A tyrosine on a β-strand is the most distinctive residue of the binding site on this target, a DUF7718 domain-containing protein from Halorubrum. The rest of the site is made up of strand residues, several loop positions and part of a helix. The binder is a helical minibinder of 74 residues.

Target sequence: MTNSSTPEHRHAHPDADYSVPVKYGRSRVNVEIGITDGSVDWFLVQLEENIGEQYGERDWRQVARFDHHPDSAWGHDVESERLHLDLYRGGKKVDVQRGFPAVTAENAPAYCERFLTERADDLLERYGPQNG

Starting binder sequence: NMTAEEFKEKNPTAFMLAGAVYRHLKENGPKDEEDRRLLKEVSRFLDRPLAFADKPKFEKLVKNILDFFRRMKQ

A model of the two together, with the target as the first chain:
């Protein structure tokens, strides 16, 4: 493998990693949080849809994503840039929503989880891997 | 003199993670005594958070929560 030392913004293993089901087996909000010295270092909060159809098949695909990775060259810092929500259709980013309230790294994950949980049905109607 | 609401506003990630632990253990059941103690602990925290406002007690709670997530990966 000849890849350079510029990996994609793959995070280290999160210190907390869980999912909140929206519709069991069909859609969920995935949460990953990295914590350093008691403070939130990075996070990813993402609405996902399962496109697996048979035999309990699991194939989770992006629908909507918030992230905070201030130490990555390709990451976002929500405290300086405010939140934005990346929106996917057919596996491609097709839209970005802005205009969210100001947040800190400490309060943003809870806000993001609540937002995606509350808006999941609307987002799934308009976005997701099977909407074209 | 701090209210529960003010405590929650100052510590939103701890409440978020305590809630995640609580939901997981209620849905899947605790698998051992450590999980049962943690379920009790996060339940008390979510119900009466100011009982954990003492700094050493709060730090221990947070440690136990993070240890839970570490255990789930094994």
């Amino acid at each position: 493998m000849t890849n350079s030392s510029t990996p994609e913004h793959r995070h280290a293993h999160p210190d907390a990693d869980y999912s909140v089901p929206v519709k069991y087996g069909r859609s969920r909000v995935n949460v990953e949080i990295g914590i350093t010295d008691g403070s939130v270092d990075w996070f990813l909060v993402q609405l996902e849809e399962n496109i697996g159809e048979q035999y309990g098949e699991r194939d989770w695909r992006q629908v909507a994503r918030f992230d905070h990775h201030p130490d990555s060259a390709w990451g976002h810092d929500v405290e300086s840039e405010r939140l934005h929500l990346d929106l996917y259709r057919g596996g491609k980013k097709v839209d970005v929503q802005r205009g969210f309230p100001a947040v800190t790294a400490e309060n943003a994950p809870a806000y993001c989880e609540r937002f995606l949980t509350e808006r999941a049905d609307d987002l799934l109607e308009r976005y997701g891997p099977q909407n074209g | 003199n701090m209210t529960a609401e003010e405590f929650k506003e100052k510590n939103p990630t701890a409440f978020m993670l305590a809630g995640a632990v609580y939901r997981h253990l209620k849905e899947n059941g605790p698998k051992d005594e450590e999980d049962r103690r943690l379920l009790k602990e996060v339940s008390r925290f979510l119900d009466r958070p100011l009982a954990f406002a003492d700094k050493p007690k709060f730090e221990k709670l947070v440690k136990n929560i993070l240890d839970f997530f570490r255990r789930m990966k094994q």

Nothing here comes from an assay: all structures and effects on binding are a model's predictions.

In the starting design, binder helix 2 makes most of the contacts. Its P12 rests on target N107, and its T13 touches target V40 and hydrogen-bonds to the backbone of target E106. Binder M16 lies against target Y18, V31, P109, A110 and E113, binder L17 against target A16, and binder A20 against target Y18, while binder E27 hydrogen-bonds to target Y24. From helix 5, binder L66 meets target I35, binder F69 covers target A16, D17 and Y18, and binder K73 hydrogen-bonds to the backbone of target P14. Each variant makes one change to the running best, initially the starting design, and is compared with it.

## Variant 1: A20R

The predicted affinity conferred by A20R trails that of the running best by a wide margin. The original alanine, on binder helix 2, sets its methyl group against target Y18. With arginine there, the binder can no longer be placed reliably on the target. A likely reason is that the helix passes too close to the tyrosine to admit a much larger side chain. The change is dropped.

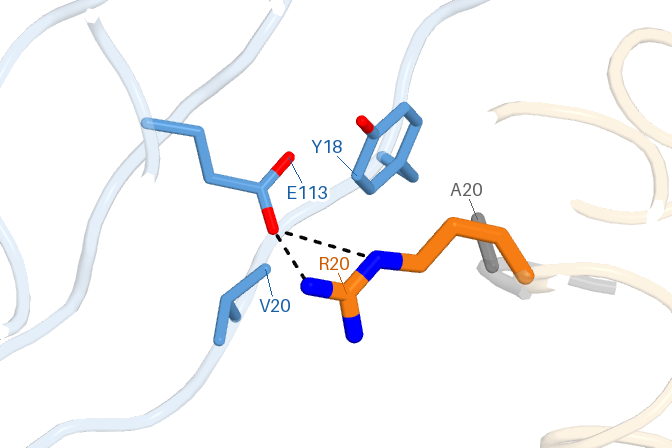
A20R beside target Y18, V20 and E113, with the old side chain in gray, the new one in orange and the target residues in blue. Only one of the repeated predictions is pictured each time, with dashes for its possible hydrogen bonds; the description keeps to bonds found in a majority of the models.

## Variant 2: R23W

With R23W, predicted binding goes down. Binder R23, about a turn further along helix 2, only grazes target Y18, V20 and E113, and the tryptophan makes no lasting contact with the target. A large hydrophobic ring may be a poor match for an edge position near an acidic target residue, where it finds nothing to bury itself against. Arginine stays.

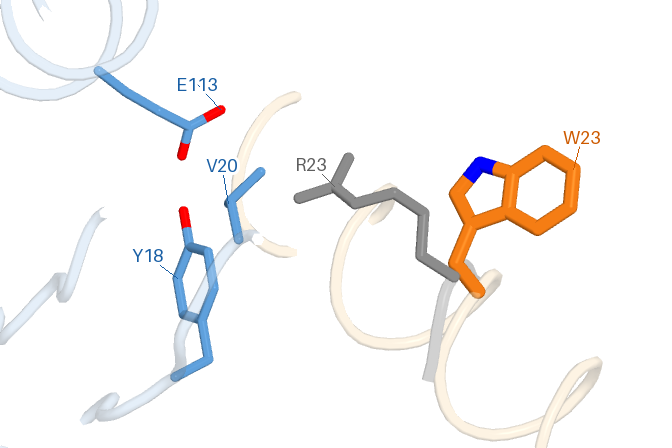
R23W shown with target Y18, V20 and E113.

## Variant 3: R23N

With R23N, the binder is expected to bind the target much as before. Asparagine is short and polar, and it gives up the arginine's faint contacts with target Y18, V20 and E113 at no evident cost. This suggests that neither those contacts nor the positive charge contributes much, and that the tryptophan's penalty has another source. The starting design remains the running best.

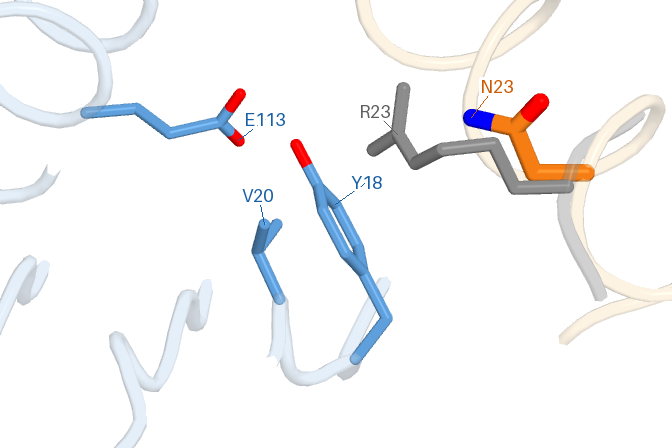
R23N near target Y18, V20 and E113.

## Variant 4: R23I

R23I is of interest because it impairs modelled binding to the target. Like the other replacements for binder R23, isoleucine has no steady partner on the target. Elsewhere, binder L66 gains a contact with target D15, while binder M16 loses its contact with target Y18, which hints at a shift in how the binder sits. Taken together, the variants suggest that position 23 suits polar side chains better than hydrophobic ones. The change is not kept.

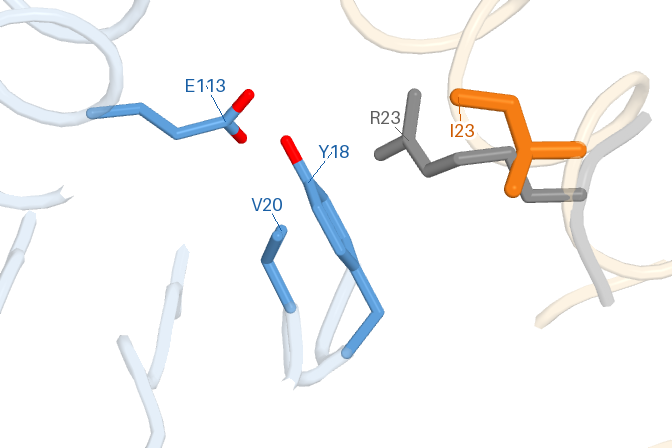
Close-up of R23I with target Y18, V20 and E113.

## Variant 5: M16F

The computed affinity with M16F falls far below that of the running best. The methionine, on binder helix 2, sits centrally, reaching target Y18 and V31 as well as P109, A110 and E113 on the target helix. Phenylalanine yields no trustworthy bound arrangement. Both side chains are hydrophobic, so shape is the probable difficulty: a broad, rigid ring may not fit a space that a slimmer aliphatic chain can occupy. The running best is unchanged.

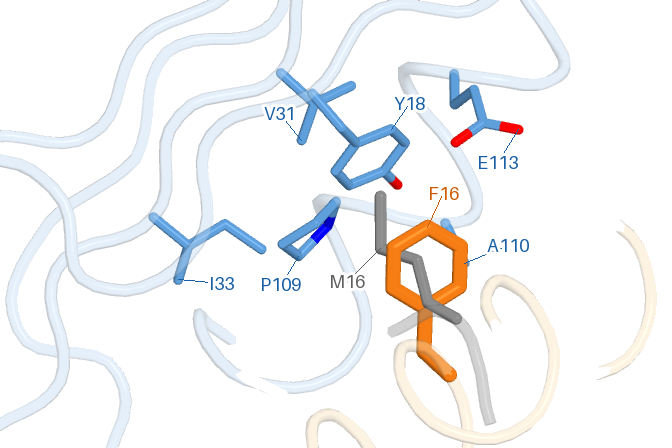
M16F among target Y18, V31, I33, P109, A110 and E113.

## Variant 6: F69Y

With F69Y, modelled binding declines. The phenylalanine on binder helix 5 lies along target strand residues A16, D17 and Y18, whereas the tyrosine keeps only the contact with target A16. Binder L66 picks up target D15, but the variant still fares worse. The added hydroxyl makes the ring longer and more polar, which may stop it from settling along the strand. Phenylalanine is retained.

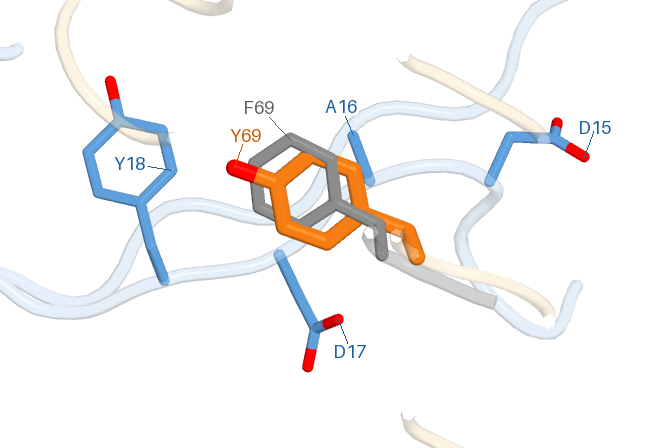
F69Y alongside target D15, A16, D17 and Y18.

## Variant 7: M16L

With M16L, the binder is predicted to bind the target more avidly. Leucine keeps the contacts with target P109 and A110 and gives up those the methionine makes with target Y18, V31 and E113, so the contacts alone do not explain the gain. Leucine favors helices and has less flexibility to lose on binding, and it may fit the small nonpolar target residues without the bulk of an aromatic ring. M16L is carried forward as the new running best.

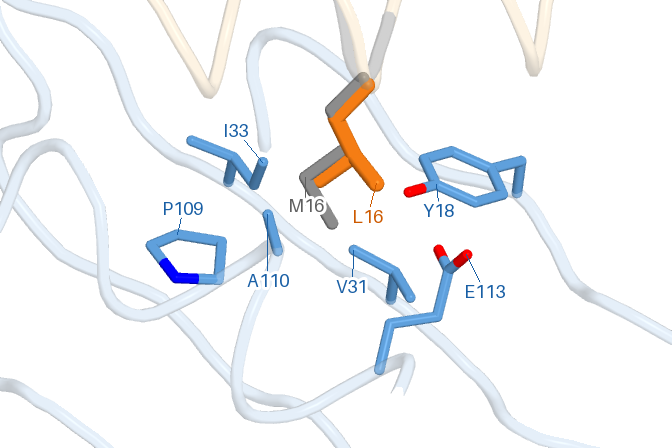
M16L among target Y18, V31, I33, P109, A110 and E113.

## Variant 8: L66Y

L66Y is worth a look because it severely impairs predicted binding. The leucine, on binder helix 5, makes an aliphatic contact with target I35. With tyrosine in its place, the model finds no dependable position for the binder. The larger ring may crowd this patch, or its hydroxyl may be forced against nonpolar surface without a hydrogen-bond partner. The change is discarded.

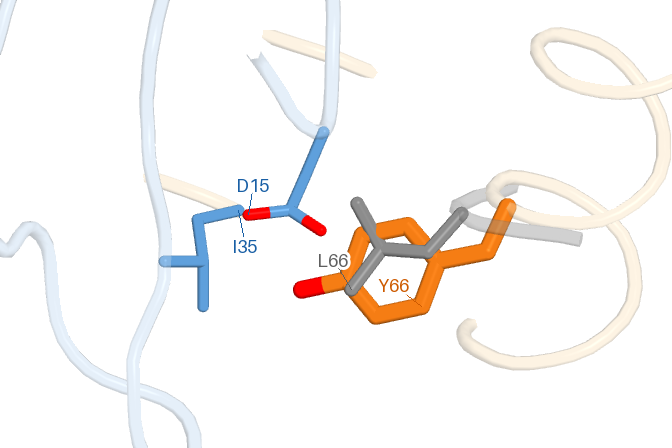
L66Y next to target D15 and I35.

## Variant 9: L17F

The modelled affinity conferred by L17F lags far behind that of the running best. In the running best, L17 on binder helix 2 rests against target A16 and Y18. Phenylalanine leaves the geometry of the complex uncertain, so no new contacts can be assigned. As at binder position 16, the result suggests that hydrophobicity is not enough and that the space is too confined for an aromatic ring. Leucine stays.

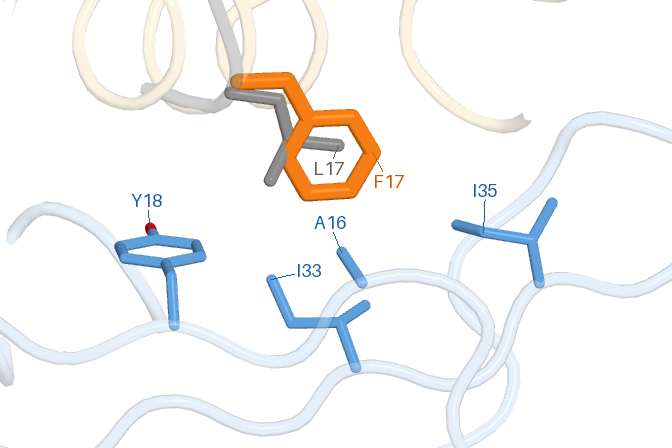
L17F shown with target A16, Y18, I33 and I35.

## Variant 10: P12A

With P12A, predicted binding goes up sharply. The proline, at the start of binder helix 2, leans on target N107. Alanine preserves that contact and adds a hydrogen bond from its own backbone to target E106. The backbone of binder T13 gains a hydrogen bond to the same glutamate.

Amide NH groups in the first turn of a helix have no partners within that helix and are well suited to an acidic group. Proline lacks this amide hydrogen, and its ring can obstruct the neighboring one. Replacing it plausibly opens the end of the helix to target E106. P12A joins M16L in the running best.

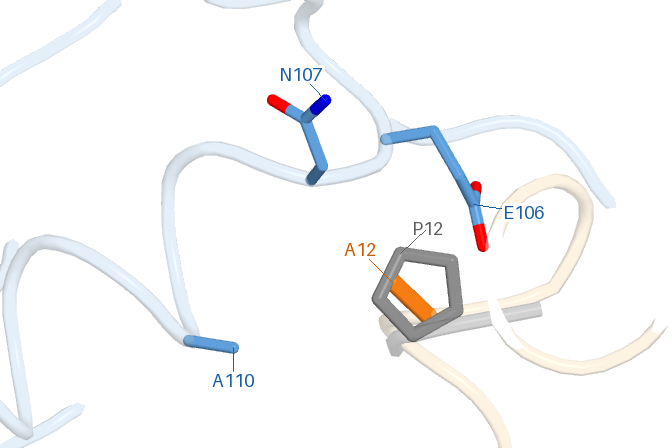
P12A beside target E106, N107 and A110.

## Variant 11: D47K

With D47K, the binder is expected to hold the target about as well as before. Position 47 is on binder helix 3, and neither aspartate nor lysine makes a persistent contact with the target. The reversed charge is probably too far from the interface to matter. The change is not carried forward.

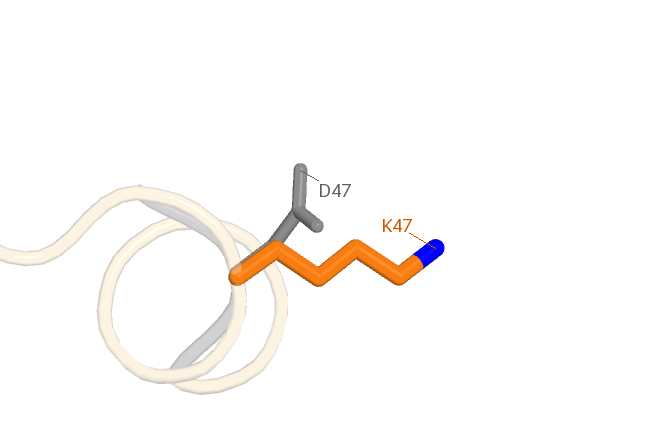
D47K, with no target residue close enough to be drawn.

## Variant 12: T13N

T13N merits attention because it greatly weakens computed binding. The threonine, near the start of binder helix 2, touches target V40, hydrogen-bonds to the backbone of target E106, and also bonds to that residue through its own backbone. The asparagine variant has no well-defined binding mode. Threonine offers a hydroxyl and a methyl group close to the main chain, and the longer, more polar asparagine probably cannot reproduce that combination of hydrogen bonding and nonpolar contact. Threonine is kept.

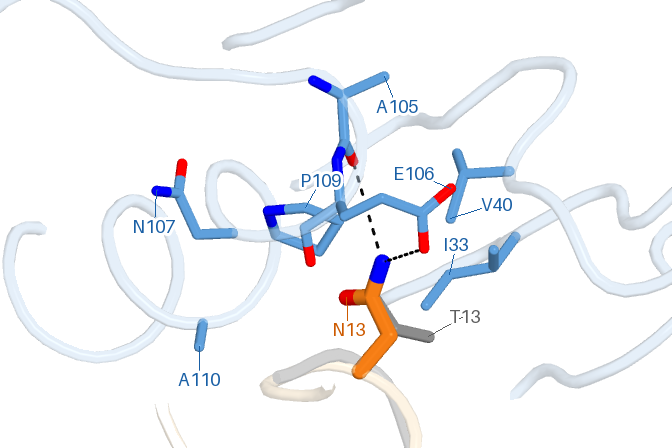
T13N among target I33, V40, A105, E106, N107, P109 and A110.

## Variant 13: N11H

The predicted affinity conferred by N11H roughly equals that of the running best. Binder N11 lies in the loop just before helix 2 and only brushes target E106, as does the histidine. Although it adjoins the binder residues that hydrogen-bond to this glutamate, neither side chain appears to add much to the interaction. The running best keeps asparagine.

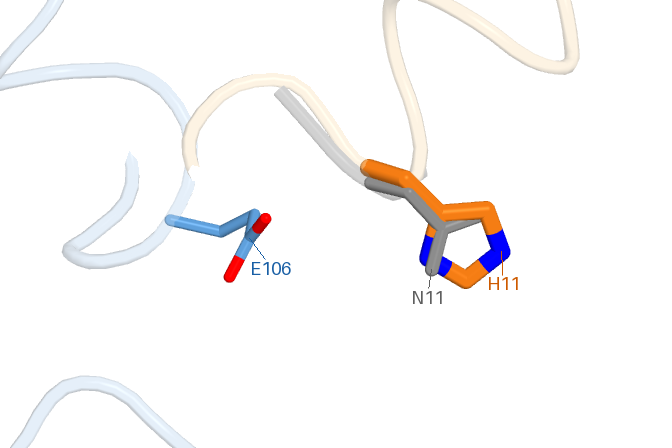
Close-up of N11H with target E106.

## Variant 14: E34V

With E34V, modelled binding stays about level. This position on binder helix 3 has no sustained contact with the target as either glutamate or valine. Exchanging a charge for a nonpolar group presumably gains nothing when there is no target surface to cover. The change is set aside.

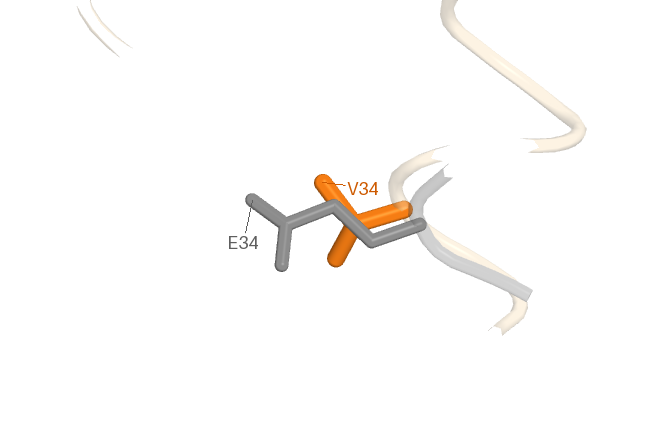
E34V, with no target residue near enough to appear.

## Variant 15: D54S

With D54S, the binder is predicted to bind the target much as it already does. Binder D54 sits in a loop away from the interface, and neither it nor the smaller, neutral serine engages the target. As with the changes on helix 3, removing a distant acidic group seems to have little bearing on the complex. Aspartate is retained.

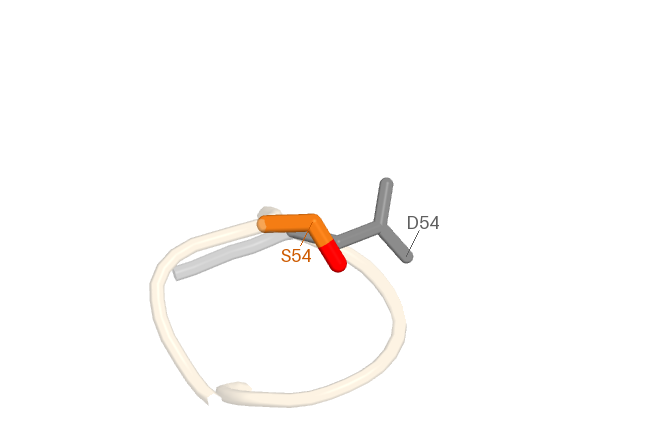
D54S, with no target residue within drawing range.

## Variant 16: A14R

A14R is of interest because it leaves predicted binding essentially unmoved. The alanine, on binder helix 2, has only a marginal contact with target E106. Arginine extends to target G38 as well, but both contacts are slight. Although arginine can pair with glutamate, no salt bridge appears, so placing opposite charges near each other is evidently not sufficient here. The running best is unchanged.

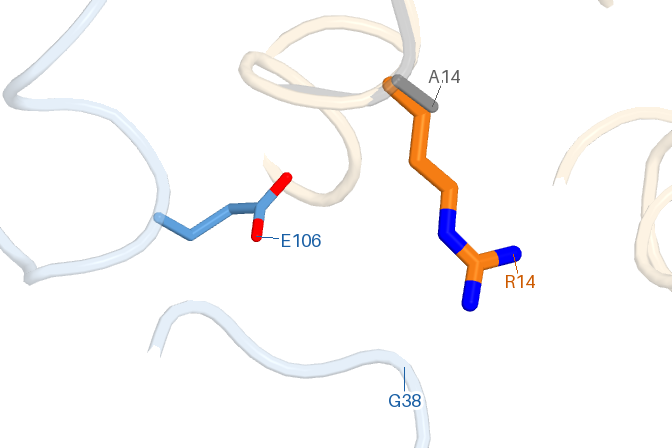
A14R near target G38 and E106.

## Variant 17: A20L

The computed affinity with A20L falls far short of that of the running best. Where binder A20 fits against target Y18, leucine leaves the model without a credible docked structure. Leucine is uncharged and ordinarily packs well against aromatic rings, yet it fares much as arginine does at this position. Size is therefore the likeliest common cause. Alanine stays.

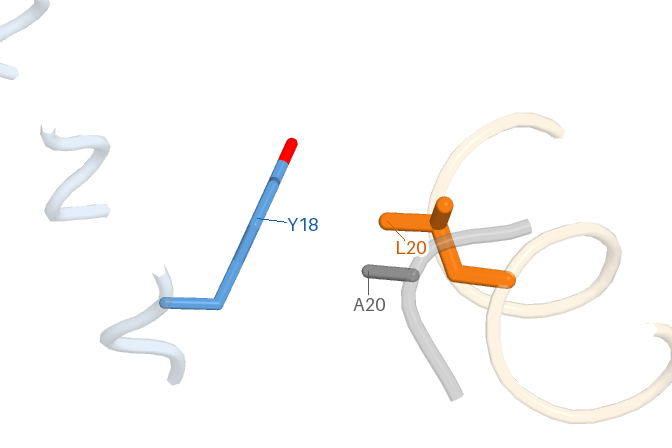
A20L beside target Y18.

## Variant 18: F69L

With F69L, predicted binding drops. Binder F69 spans target A16, D17 and Y18, while leucine scarcely reaches target A16. Nearby on helix 5, binder R70 gains a salt bridge with target D15, and binder K73 loses its hydrogen bond to the backbone of target P14. Both leucine and tyrosine lose contact with target D17 and Y18, which suggests that the unsubstituted phenyl ring is a closer match for this stretch of strand. The change is dropped.

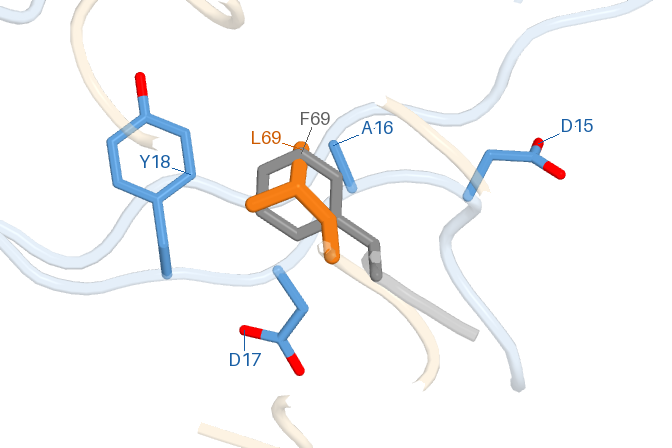
F69L alongside target D15, A16, D17 and Y18.

## Final design and site preferences

The best design overall is P12A/M16L. It is predicted to bind far better than the starting design, and its interface is modelled with confidence.

Final binder sequence: NMTAEEFKEKNATAFLLAGAVYRHLKENGPKDEEDRRLLKEVSRFLDRPLAFADKPKFEKLVKNILDFFRRMKQ

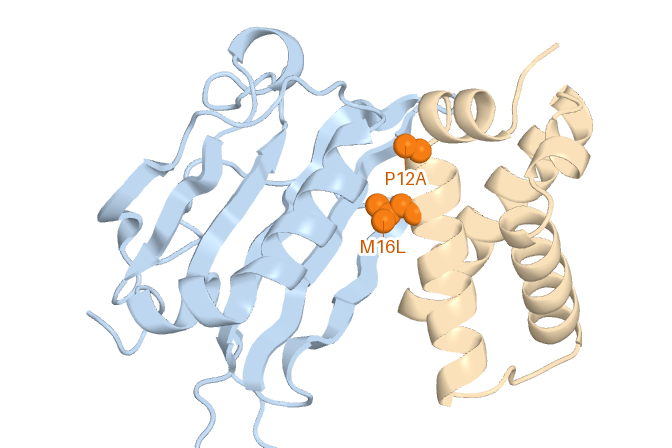
The whole final complex, with the target in pale blue, the binder in pale orange and the side chains changed by P12A/M16L as orange spheres.

The predictions favor an interface carried by binder positions 12, 13, 16, 17 and 20 on helix 2 and positions 66 and 69 on helix 5. At the start of helix 2, they favor a backbone free to hydrogen-bond with target E106, with alanine in preference to proline at 12. At 13 they favor threonine over asparagine, to engage both target V40 and the backbone of target E106.

The nonpolar contacts call for closely matched shapes. Leucine is preferred at binder position 16 against target P109 and A110, at 17 against target A16 and Y18, and at 66 against target D15 and I35. Binder position 20 appears to need a side chain as small as alanine opposite target Y18, and position 69 does best with phenylalanine along target A16, D17 and Y18. Binder K73 adds a hydrogen bond to the backbone of target P14, although no variant isolates its contribution.

The predictions argue against aromatic rings at binder positions 16, 17 and 66, large side chains at 20, tyrosine or leucine at 69, and hydrophobic residues at 23, where arginine and asparagine serve about equally well. The changes tried at binder positions 11, 14, 34, 47 and 54, which have little or no contact with the target, leave predicted binding about the same.